# Mutating a minibinder against isopentenyl-diphosphate Delta-isomerase

The target is isopentenyl-diphosphate Delta-isomerase from Pseudomonadota.

Target sequence: MDEYVVLVDDQDRQIGIREKIESHRQGLRHRAFSVILMDGPNILLQRRSGHKYHSAGLWANAACGHPRPDENLPSAAHRRLNEEMGIQCDLTWKAVTHYQADVGKEMTENEIVHLFFGNYTGPAYPNPDEADDWGWFRLDSIREHIESASCYSYWLKEYFRQRLI

Starting minibinder, 63 residues: MLKISYEELRELAKEAAKKGFLIKIRRKNSPRYPYIVPAGYLEEGDEVSEEELKALIEVVEER

Computed backbone of the complex, before any changes:
């Protein structure tokens, strides 16, 4: 079954919907979200499965994805956190940003991304189709090496660059 | 968890880090597990599983 994303203007107003893969091939701006789980100085990351269509094997925030056309953002964030990591956690919207990046295979991420934060202390139970590992990272250690490291996703690096984390 | 000296673990992690590998550890007296740690952030008493140690050695070995 095809997955659709919400196309948006530069003010995050819906202007249409489009099939996900085609949206990325054409670099169309669409609505997205990221879930960031923290426990004090610790951040919970996943390692993206080798089966992911881009950024496979890279470490990223606890979940990310796209709201469906009829799905509100908090519901989408909670849904993907559960689907990717088996986690249920209270989330708070804290920020929105825009980025555009070539992610390989003739695809472009062009996203207005809403960031949801949660306090979490428990384990993860990743869906192996989505993530093949997880763990706790210290924020101070990530900040010291993330710009020179090749093991983190583009969007995670961007969140640190913009000081949203 | 396998016992390995802090110095031995640190050397393996440094070599693996050159290939983009981070090491999974259990940190003494922390309820958070696992931690993912670059070589410069290991602490004395950090423990690795047998499985993680094998993966680390494999990454370090050249072929």
């Amino acid at each position: 079954m095809d997955e659709y994303v919400v196309l948006v203007d530069d003010q995050d107003r819906q202007i249409g919907i489009r099939e996900k893969i085609e949206s990325h091939r054409q670099g169309l701006r669409h609505r997205a979200f990221s879930v960031i789980l923290m426990d004090g100085p610790n951040i919970l990351l996943q390692r993206r499965s080798g089966h992911k269509y881009h950024s496979a094997g890279l470490w990223a925030n606890a979940a990310c994805g796209h709201p469906r056309p009829d799905e509100n953002l908090p519901s989408a964030a909670h849904r993907r956190l559960n689907e990717e990591m088996g986690i249920q956690c209270d989330l708070t919207w804290k920020a929105v940003t825009h980025y555009q990046a070539d992610v390989g295979k003739e695809m472009t991420e062009n996203e207005i991304v809403h960031l949801f934060f949660g306090n979490y202390t428990g384990p993860a139970y990743p869906n192996p189709d989505e993530a093949d590992d997880w763990g706790w990272f210290r924020l101070d250690s990530i900040r010291e090496h993330i710009e020179s490291a090749s093991c983190y996703s583009y969007w995670l690096k961007e969140y640190f660059r913009q000081r949203l984390i | 968890m396998l016992k390995i000296s802090y110095e031995e673990l640190r050397e393996l992690a440094k070599e693996a880090a050159k290939k983009g590998f981070l090491i999974k550890i259990r940190r003494k007296n922390s309820p958070r597990y696992p931690y993912i740690v670059p070589a410069g952030y290991l602490e004395e008493g950090d423990e690795v599983s047998e499985e993680e140690l094998k993966a680390l050695i494999e990454v370090v070995e050249e072929r």

Every structure here, and every verdict on whether a mutation helps, hurts or preserves binding, is computed rather than measured.

## The loop beside the target's Trp136

The first design puts phenylalanine in place of the binder's Tyr33 and isoleucine in place of Pro34. Tyr33 only grazes the target's Trp134 and Trp136, while Pro34 rests on Trp134 and shares a backbone hydrogen bond with Trp136. The likely effect is that binding gets much weaker, so the starting design remains the running best. No reliable bound structure emerges, and neither mutation can be blamed alone.

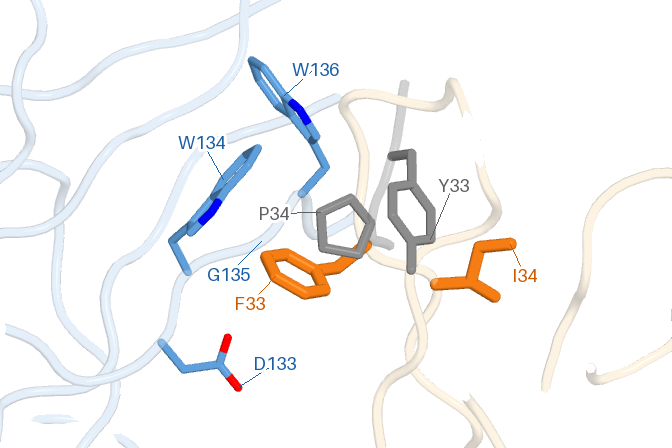
Isoleucine in place of Pro34 and phenylalanine in place of Tyr33, overlaid on the earlier pose, with old side chains gray, new ones orange and target residues Asp133 to Trp136 blue. Each close-up shows one of several predicted models, with close polar atoms joined by dashes; the discussion ignores those that don't recur across predictions.

Next comes tyrosine in place of Arg32, which forms a salt bridge with the target's Asp39 and lies against Thr121 and Trp136. One would expect this variant to bind about as tightly as the running best, and it is not adopted. Tyrosine hydrogen-bonds to Asp39 and contacts Asn42 and Trp136, which may compensate for the lost salt bridge.

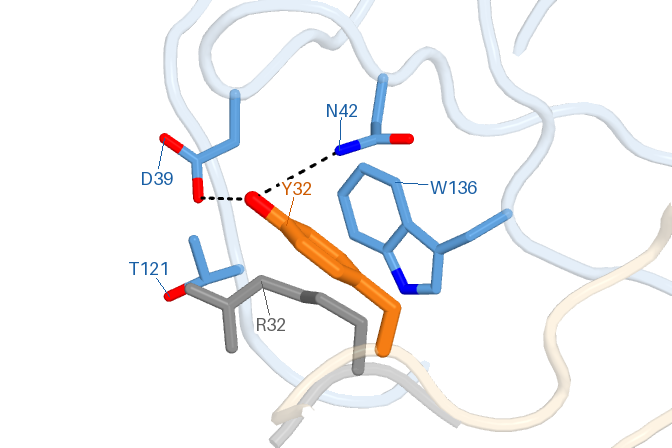
Tyrosine in place of Arg32, with the target's Asp39, Asn42, Thr121 and Trp136.

## The target's helix and neighboring strand

Glutamate goes in place of Tyr41, a binder loop residue that leans on the target's helix at Ser141 and Glu144 and hydrogen-bonds to the latter. Our model estimates that this boosts binding, making it the running best. Glu41 hydrogen-bonds to Ser141, which may help. It also sits near the negative Glu144, so the contacts only partly explain the gain.

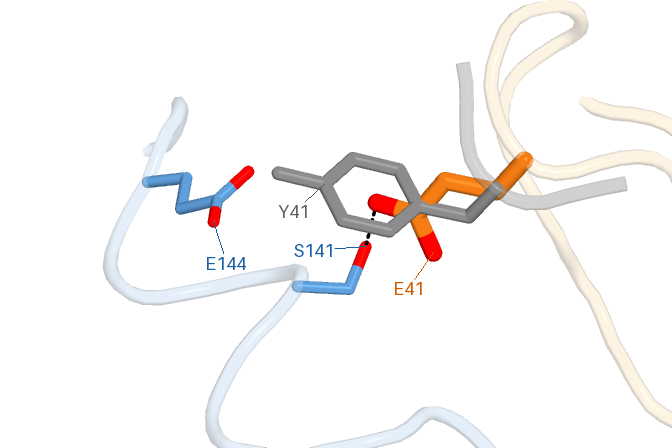
Glutamate in place of Tyr41, with the target's Ser141 and Glu144.

The binder's second strand now takes glutamate in place of Tyr35 and tryptophan in place of Ile36. Tyr35 hydrogen-bonds to the target's Asn42 and touches Trp136, while Ile36 sits against Trp59, Gly135 and Phe137. The predicted effect is stronger binding, and both mutations carry forward.

Trp36 keeps isoleucine's contacts, including a backbone hydrogen bond with the target's Trp136. It also reaches Asp133 and hydrogen-bonds to the backbone of Trp134, whereas Glu35 hardly meets the target. The broad indole ring is a plausible source of the gain, but neither mutation is tested alone.

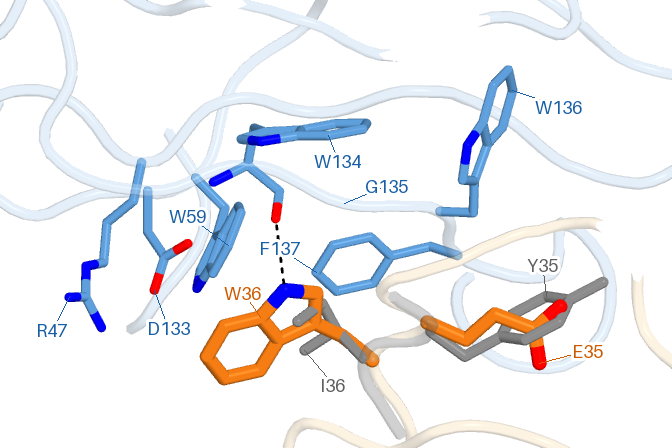
Tryptophan in place of Ile36 and glutamate in place of Tyr35, with the target's Trp59 and Asp133 to Phe137.

Another design has tryptophan in place of Pro34, which touches the target's Trp134 and Gly135 and bonds to the Trp136 backbone. One would expect it to bind far more weakly than the running best, and it is dropped. The binder finds no convincing placement. Proline restricts its own backbone, so it may hold this loop in shape for pairing with the target's strand.

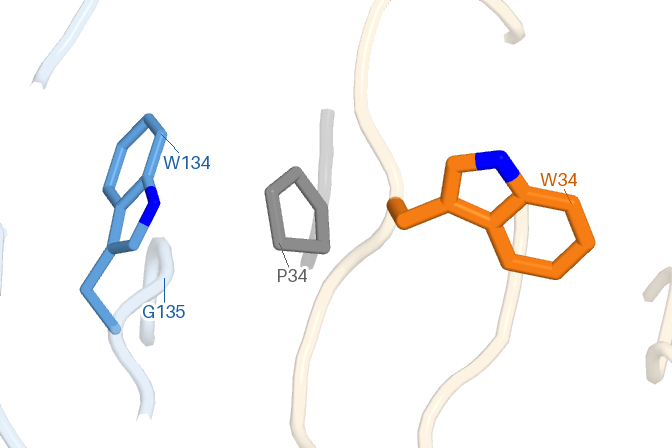
Tryptophan in place of Pro34, with the target's Trp134 and Gly135.

## Around the target's Phe137

Alanine in place of Leu22 is paired with phenylalanine in place of Glu41. Leu22 nestles against the target's Phe137 and Cys151, and Glu41 hydrogen-bonds to Ser141. Our model estimates that the pair sharply diminishes binding, so the running best stands. The mutations shrink a hydrophobic side chain and remove a hydrogen-bond acceptor, but there is no dependable structure to show which matters more.

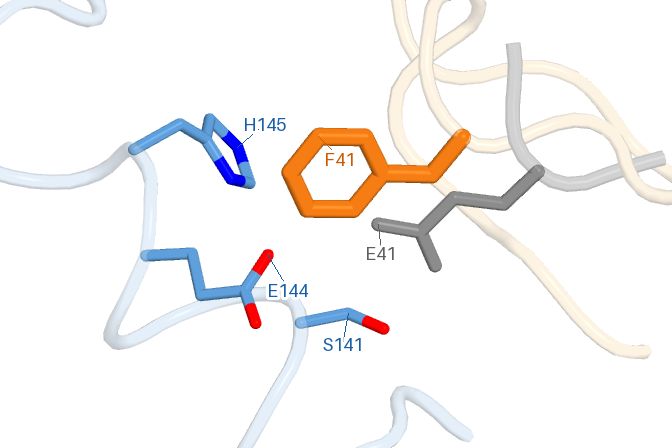
Phenylalanine in place of Glu41, with the target's Ser141, Glu144 and His145.

Aspartate in place of Leu22 alters only the side chain facing the target's Phe137 and Cys151. Binding is predicted to get weaker, and leucine stays. Asp22 merely brushes the target's Phe137 and Tyr152. Elsewhere, the binder's Pro38 loses touch with the target's His145, while Arg32 settles against Asp39. A short, charged side chain probably suits this hydrophobic patch poorly.

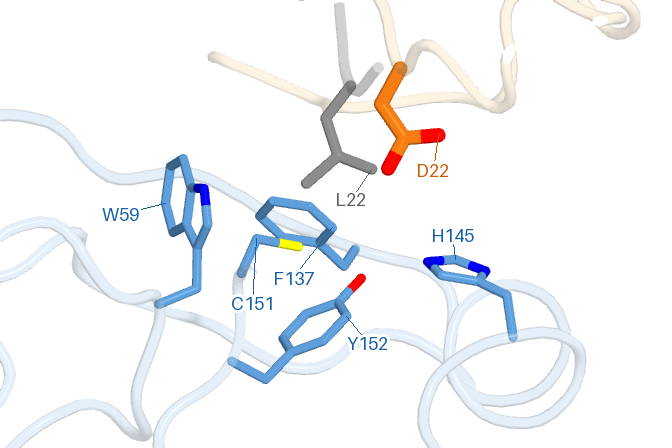
Aspartate in place of Leu22, with the target's Trp59, Phe137, His145, Cys151 and Tyr152.

## The target's Asp133, Asp39 and His145

This design combines glutamine in place of Lys24, methionine in place of Arg32 and lysine in place of Glu35. Lys24 and Arg32 form salt bridges with the target's Asp133 and Asp39, respectively, and Glu35 skims Trp136. One would expect far weaker binding than with the running best, so none is kept. No trustworthy complex results. Removing the positive partners of both aspartates could be responsible, though the three effects cannot be separated.

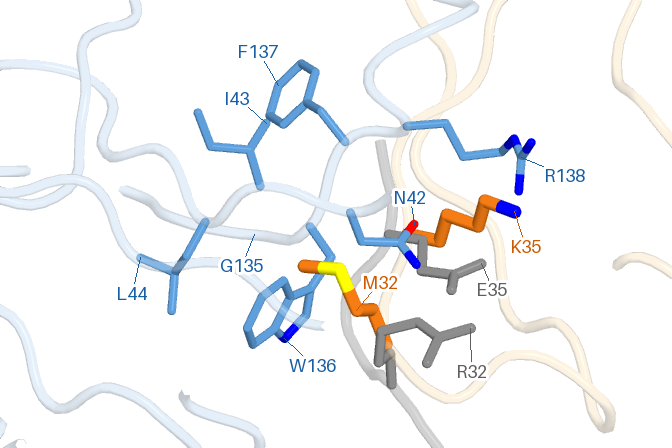
Methionine in place of Arg32 and lysine in place of Glu35, overlaid on the earlier pose, with the target's Asn42, Trp136 and Arg138.

Tyrosine in place of Arg32 returns, alongside methionine in place of Glu35 and histidine in place of Pro38. On the target, Arg32 pairs with Asp39, Glu35 skims Trp136 and Pro38 rests on His145. Our model estimates that the combination boosts binding, and all three join the running best.

Tyr32 again hydrogen-bonds to Asp39, and Met35 stays marginal. His38 keeps the His145 contact and adds packing and a hydrogen bond with the target's Tyr152, while the binder's Glu41 now touches His145 too. Since tyrosine alone made little difference earlier, His38 is a tempting explanation, but no design isolates it.

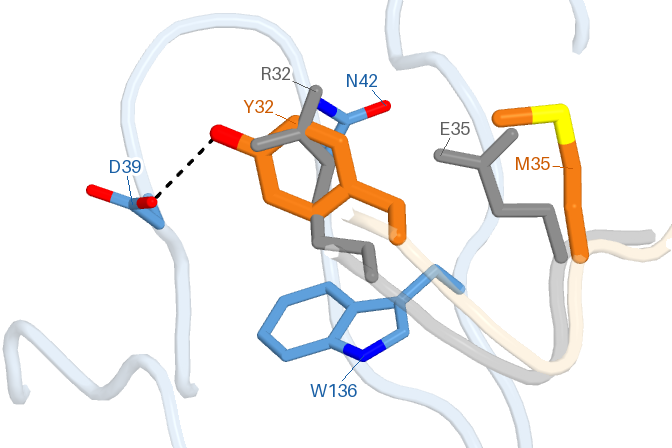
Tyrosine in place of Arg32 and methionine in place of Glu35, with the target's Asp39, Asn42 and Trp136.

## The target's loop around Cys151

Histidine in place of Gly20 arrives with tyrosine in place of Pro34 and lysine in place of Met35. Gly20 and Met35 have only glancing contact with the target's Cys151 and Trp136, respectively, while Pro34 sits on Trp134. The likely effect is that binding gets much weaker, and the design is set aside.

His20 reaches the target's His145 and Ala149 and hydrogen-bonds to Ser148. However, Tyr34 makes no lasting contact, and the binder's His38 and Glu41 part from the target's Tyr152 and His145, respectively. Losing the proline may contribute, given the earlier result at that position.

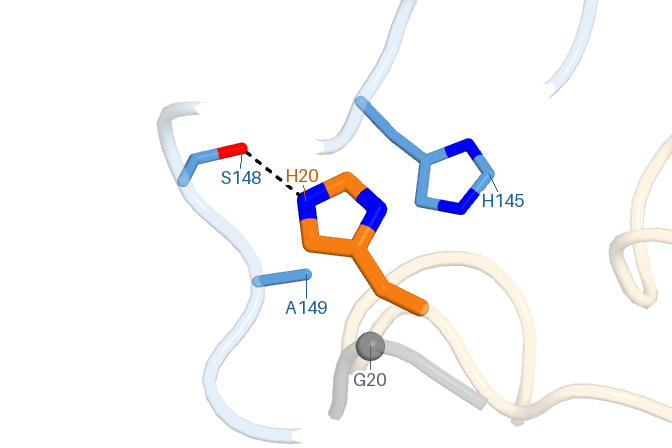
Histidine in place of Gly20, with the old binder overlaid on the new pose beside the target's His145, Ser148 and Ala149.

Next is tyrosine in place of Leu22, which now touches the target's Trp59, Phe137 and Cys151. One would expect this variant to bind about as tightly as the running best, which keeps its leucine. Tyr22 gives up Trp59 but holds Phe137 and Cys151 and hydrogen-bonds to Ser141 and Tyr152. The binder's His38 loses Tyr152, and its Glu41 trades packing for a hydrogen bond with His145. The gains and losses seem to cancel.

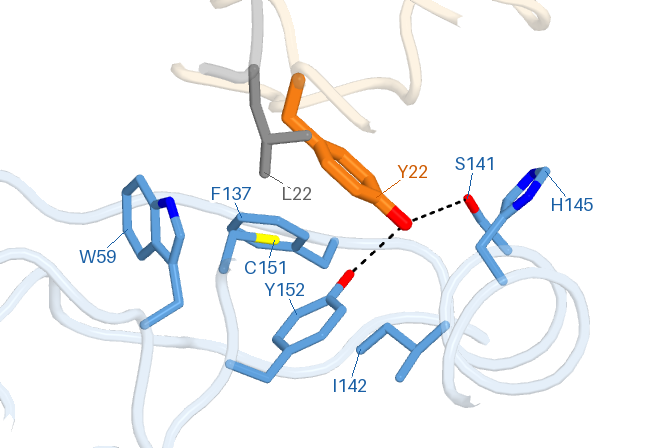
Tyrosine in place of Leu22, with the target's Trp59, Phe137, Ser141, Cys151 and Tyr152.

## Polar edges and the aromatic center

Histidine in place of Tyr32 comes with arginine in place of Glu41. Tyr32 hydrogen-bonds to the target's Asp39, and Glu41 to its Ser141, close to Glu144. Our model estimates that the pair diminishes binding, so neither is retained. Yet His32 hydrogen-bonds to both Asp39 and Asn42, and Arg41 forms a salt bridge with Glu144. The lost Ser141 hydrogen bond may matter, but the contacts give no clear explanation.

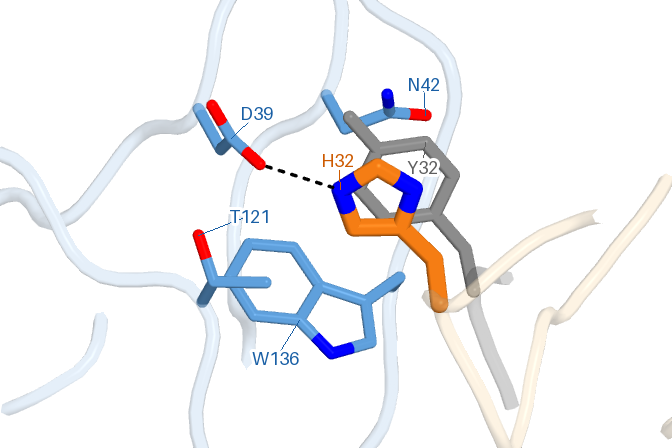
Histidine in place of Tyr32, with the target's Asp39, Asn42, Thr121 and Trp136.

Another design carries serine in place of Leu22, leucine in place of Trp36 and isoleucine in place of His38. Leu22 and Trp36 both cover the target's Trp59 and Phe137, and His38 meets its His145 and Tyr152. The expected effect is far weaker binding, leaving the running best unchanged. The binder cannot be placed with confidence, perhaps because so much packing against aromatic residues is disturbed at once.

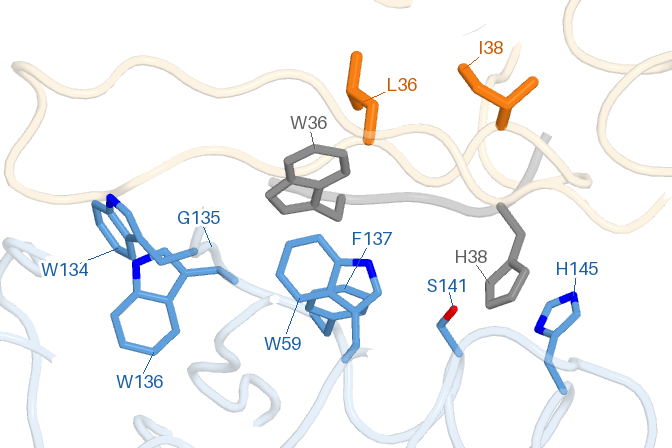
Leucine in place of Trp36 and isoleucine in place of His38, overlaid on the earlier pose, with the target's Trp59, Phe137 and His145.

Glutamate goes in place of Tyr32, whose ring lies against the target's Asp39, Asn42 and Trp136. One would expect this variant to bind more weakly than the running best, and tyrosine stays. Glu32 has no stable contact, plausibly because Asp39 repels it. The binder's neighboring Tyr33 steps in, hydrogen-bonding to Asp39 and Asn42 and touching Trp136, but apparently cannot make up the difference.

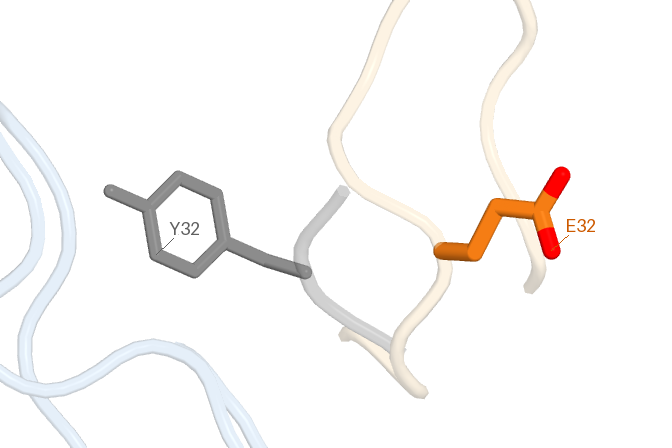
Glutamate in place of Tyr32, with the old binder overlaid on the new pose.

Tryptophan in place of Gly20 puts a large ring where the binder scarcely reaches the target's Cys151. Our model estimates that this diminishes binding, so glycine remains. Trp20 lies against the target's His145, Ala149 and Cys151, but the binder's His38 loses Tyr152 and its Glu41 loses His145. The same losses accompanied His20, suggesting that bulk here displaces useful neighboring contacts.

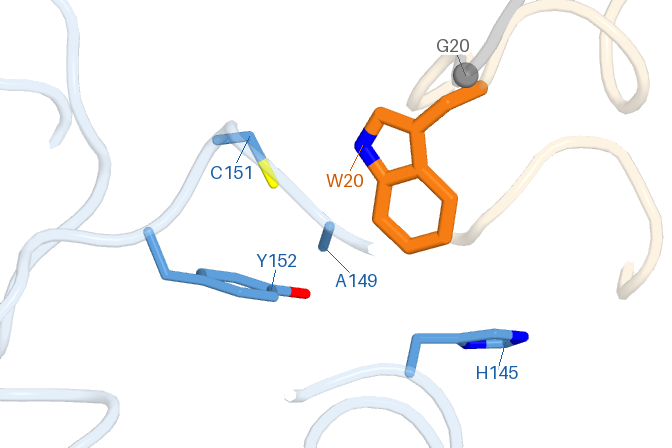
Tryptophan in place of Gly20, with the old binder overlaid on the new pose beside the target's His145, Ala149, Cys151 and Tyr152.

Methionine in place of Tyr32 is combined with tryptophan in place of Pro34 and phenylalanine in place of Met35. On the target, Tyr32 bonds to Asp39, Pro34 rests on Trp134 and Met35 grazes Trp136. Binding is predicted to get much weaker, and the design is discarded.

Phe35 meets the target's Asn42 and Trp136, Trp34 keeps the backbone hydrogen bond, and the binder's Tyr33 again takes up Asp39. But Met32 makes no consistent contact, and the binder's Lys24 loses its salt bridge to Asp133. Tryptophan at position 34 was already very costly alone, so it probably contributes here.

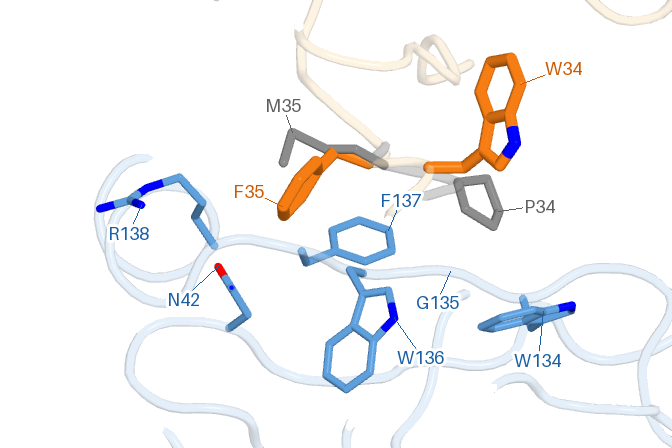
Phenylalanine in place of Met35 and tryptophan in place of Pro34, with the target's Asn42 and Trp134 to Arg138.

## The whole interface

The best design overall carries Tyr32, Met35, Trp36, His38 and Glu41. It is predicted to bind far better than the starting design, with a confidently modelled interface.

Final sequence: MLKISYEELRELAKEAAKKGFLIKIRRKNSPYYPMWVHAGELEEGDEVSEEELKALIEVVEER

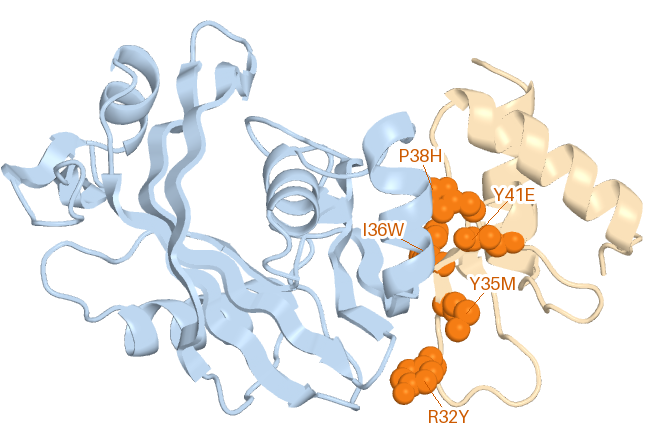
The final complex, with the target pale blue, the binder pale orange and side chains that differ from the start as orange spheres.

The predictions favor a binder that pairs its backbone with the target's Trp136 through positions 34 and 36. Proline suits position 34, where every design with a replacement fares much worse. Tryptophan at 36 offers broad packing and an extra hydrogen bond, though its benefit is seen only alongside a mutation at 35, a position that scarcely touches the target in the best design.

Around that center, the predictions favor leucine or tyrosine at binder position 22 against the target's Phe137 and Cys151, and arginine or tyrosine at 32 to engage its Asp39 and Trp136. At 41, glutamate bonding to the target's Ser141 is preferred over tyrosine, despite the nearby Glu144. The binder's Lys24 beside the target's Asp133, and its His38 beside His145 and Tyr152, also look useful, although that evidence comes from combined mutations.

The choices to avoid, on these predictions, are acidic side chains at binder positions 22 and 32, bulk at position 20 and the loss of Pro34.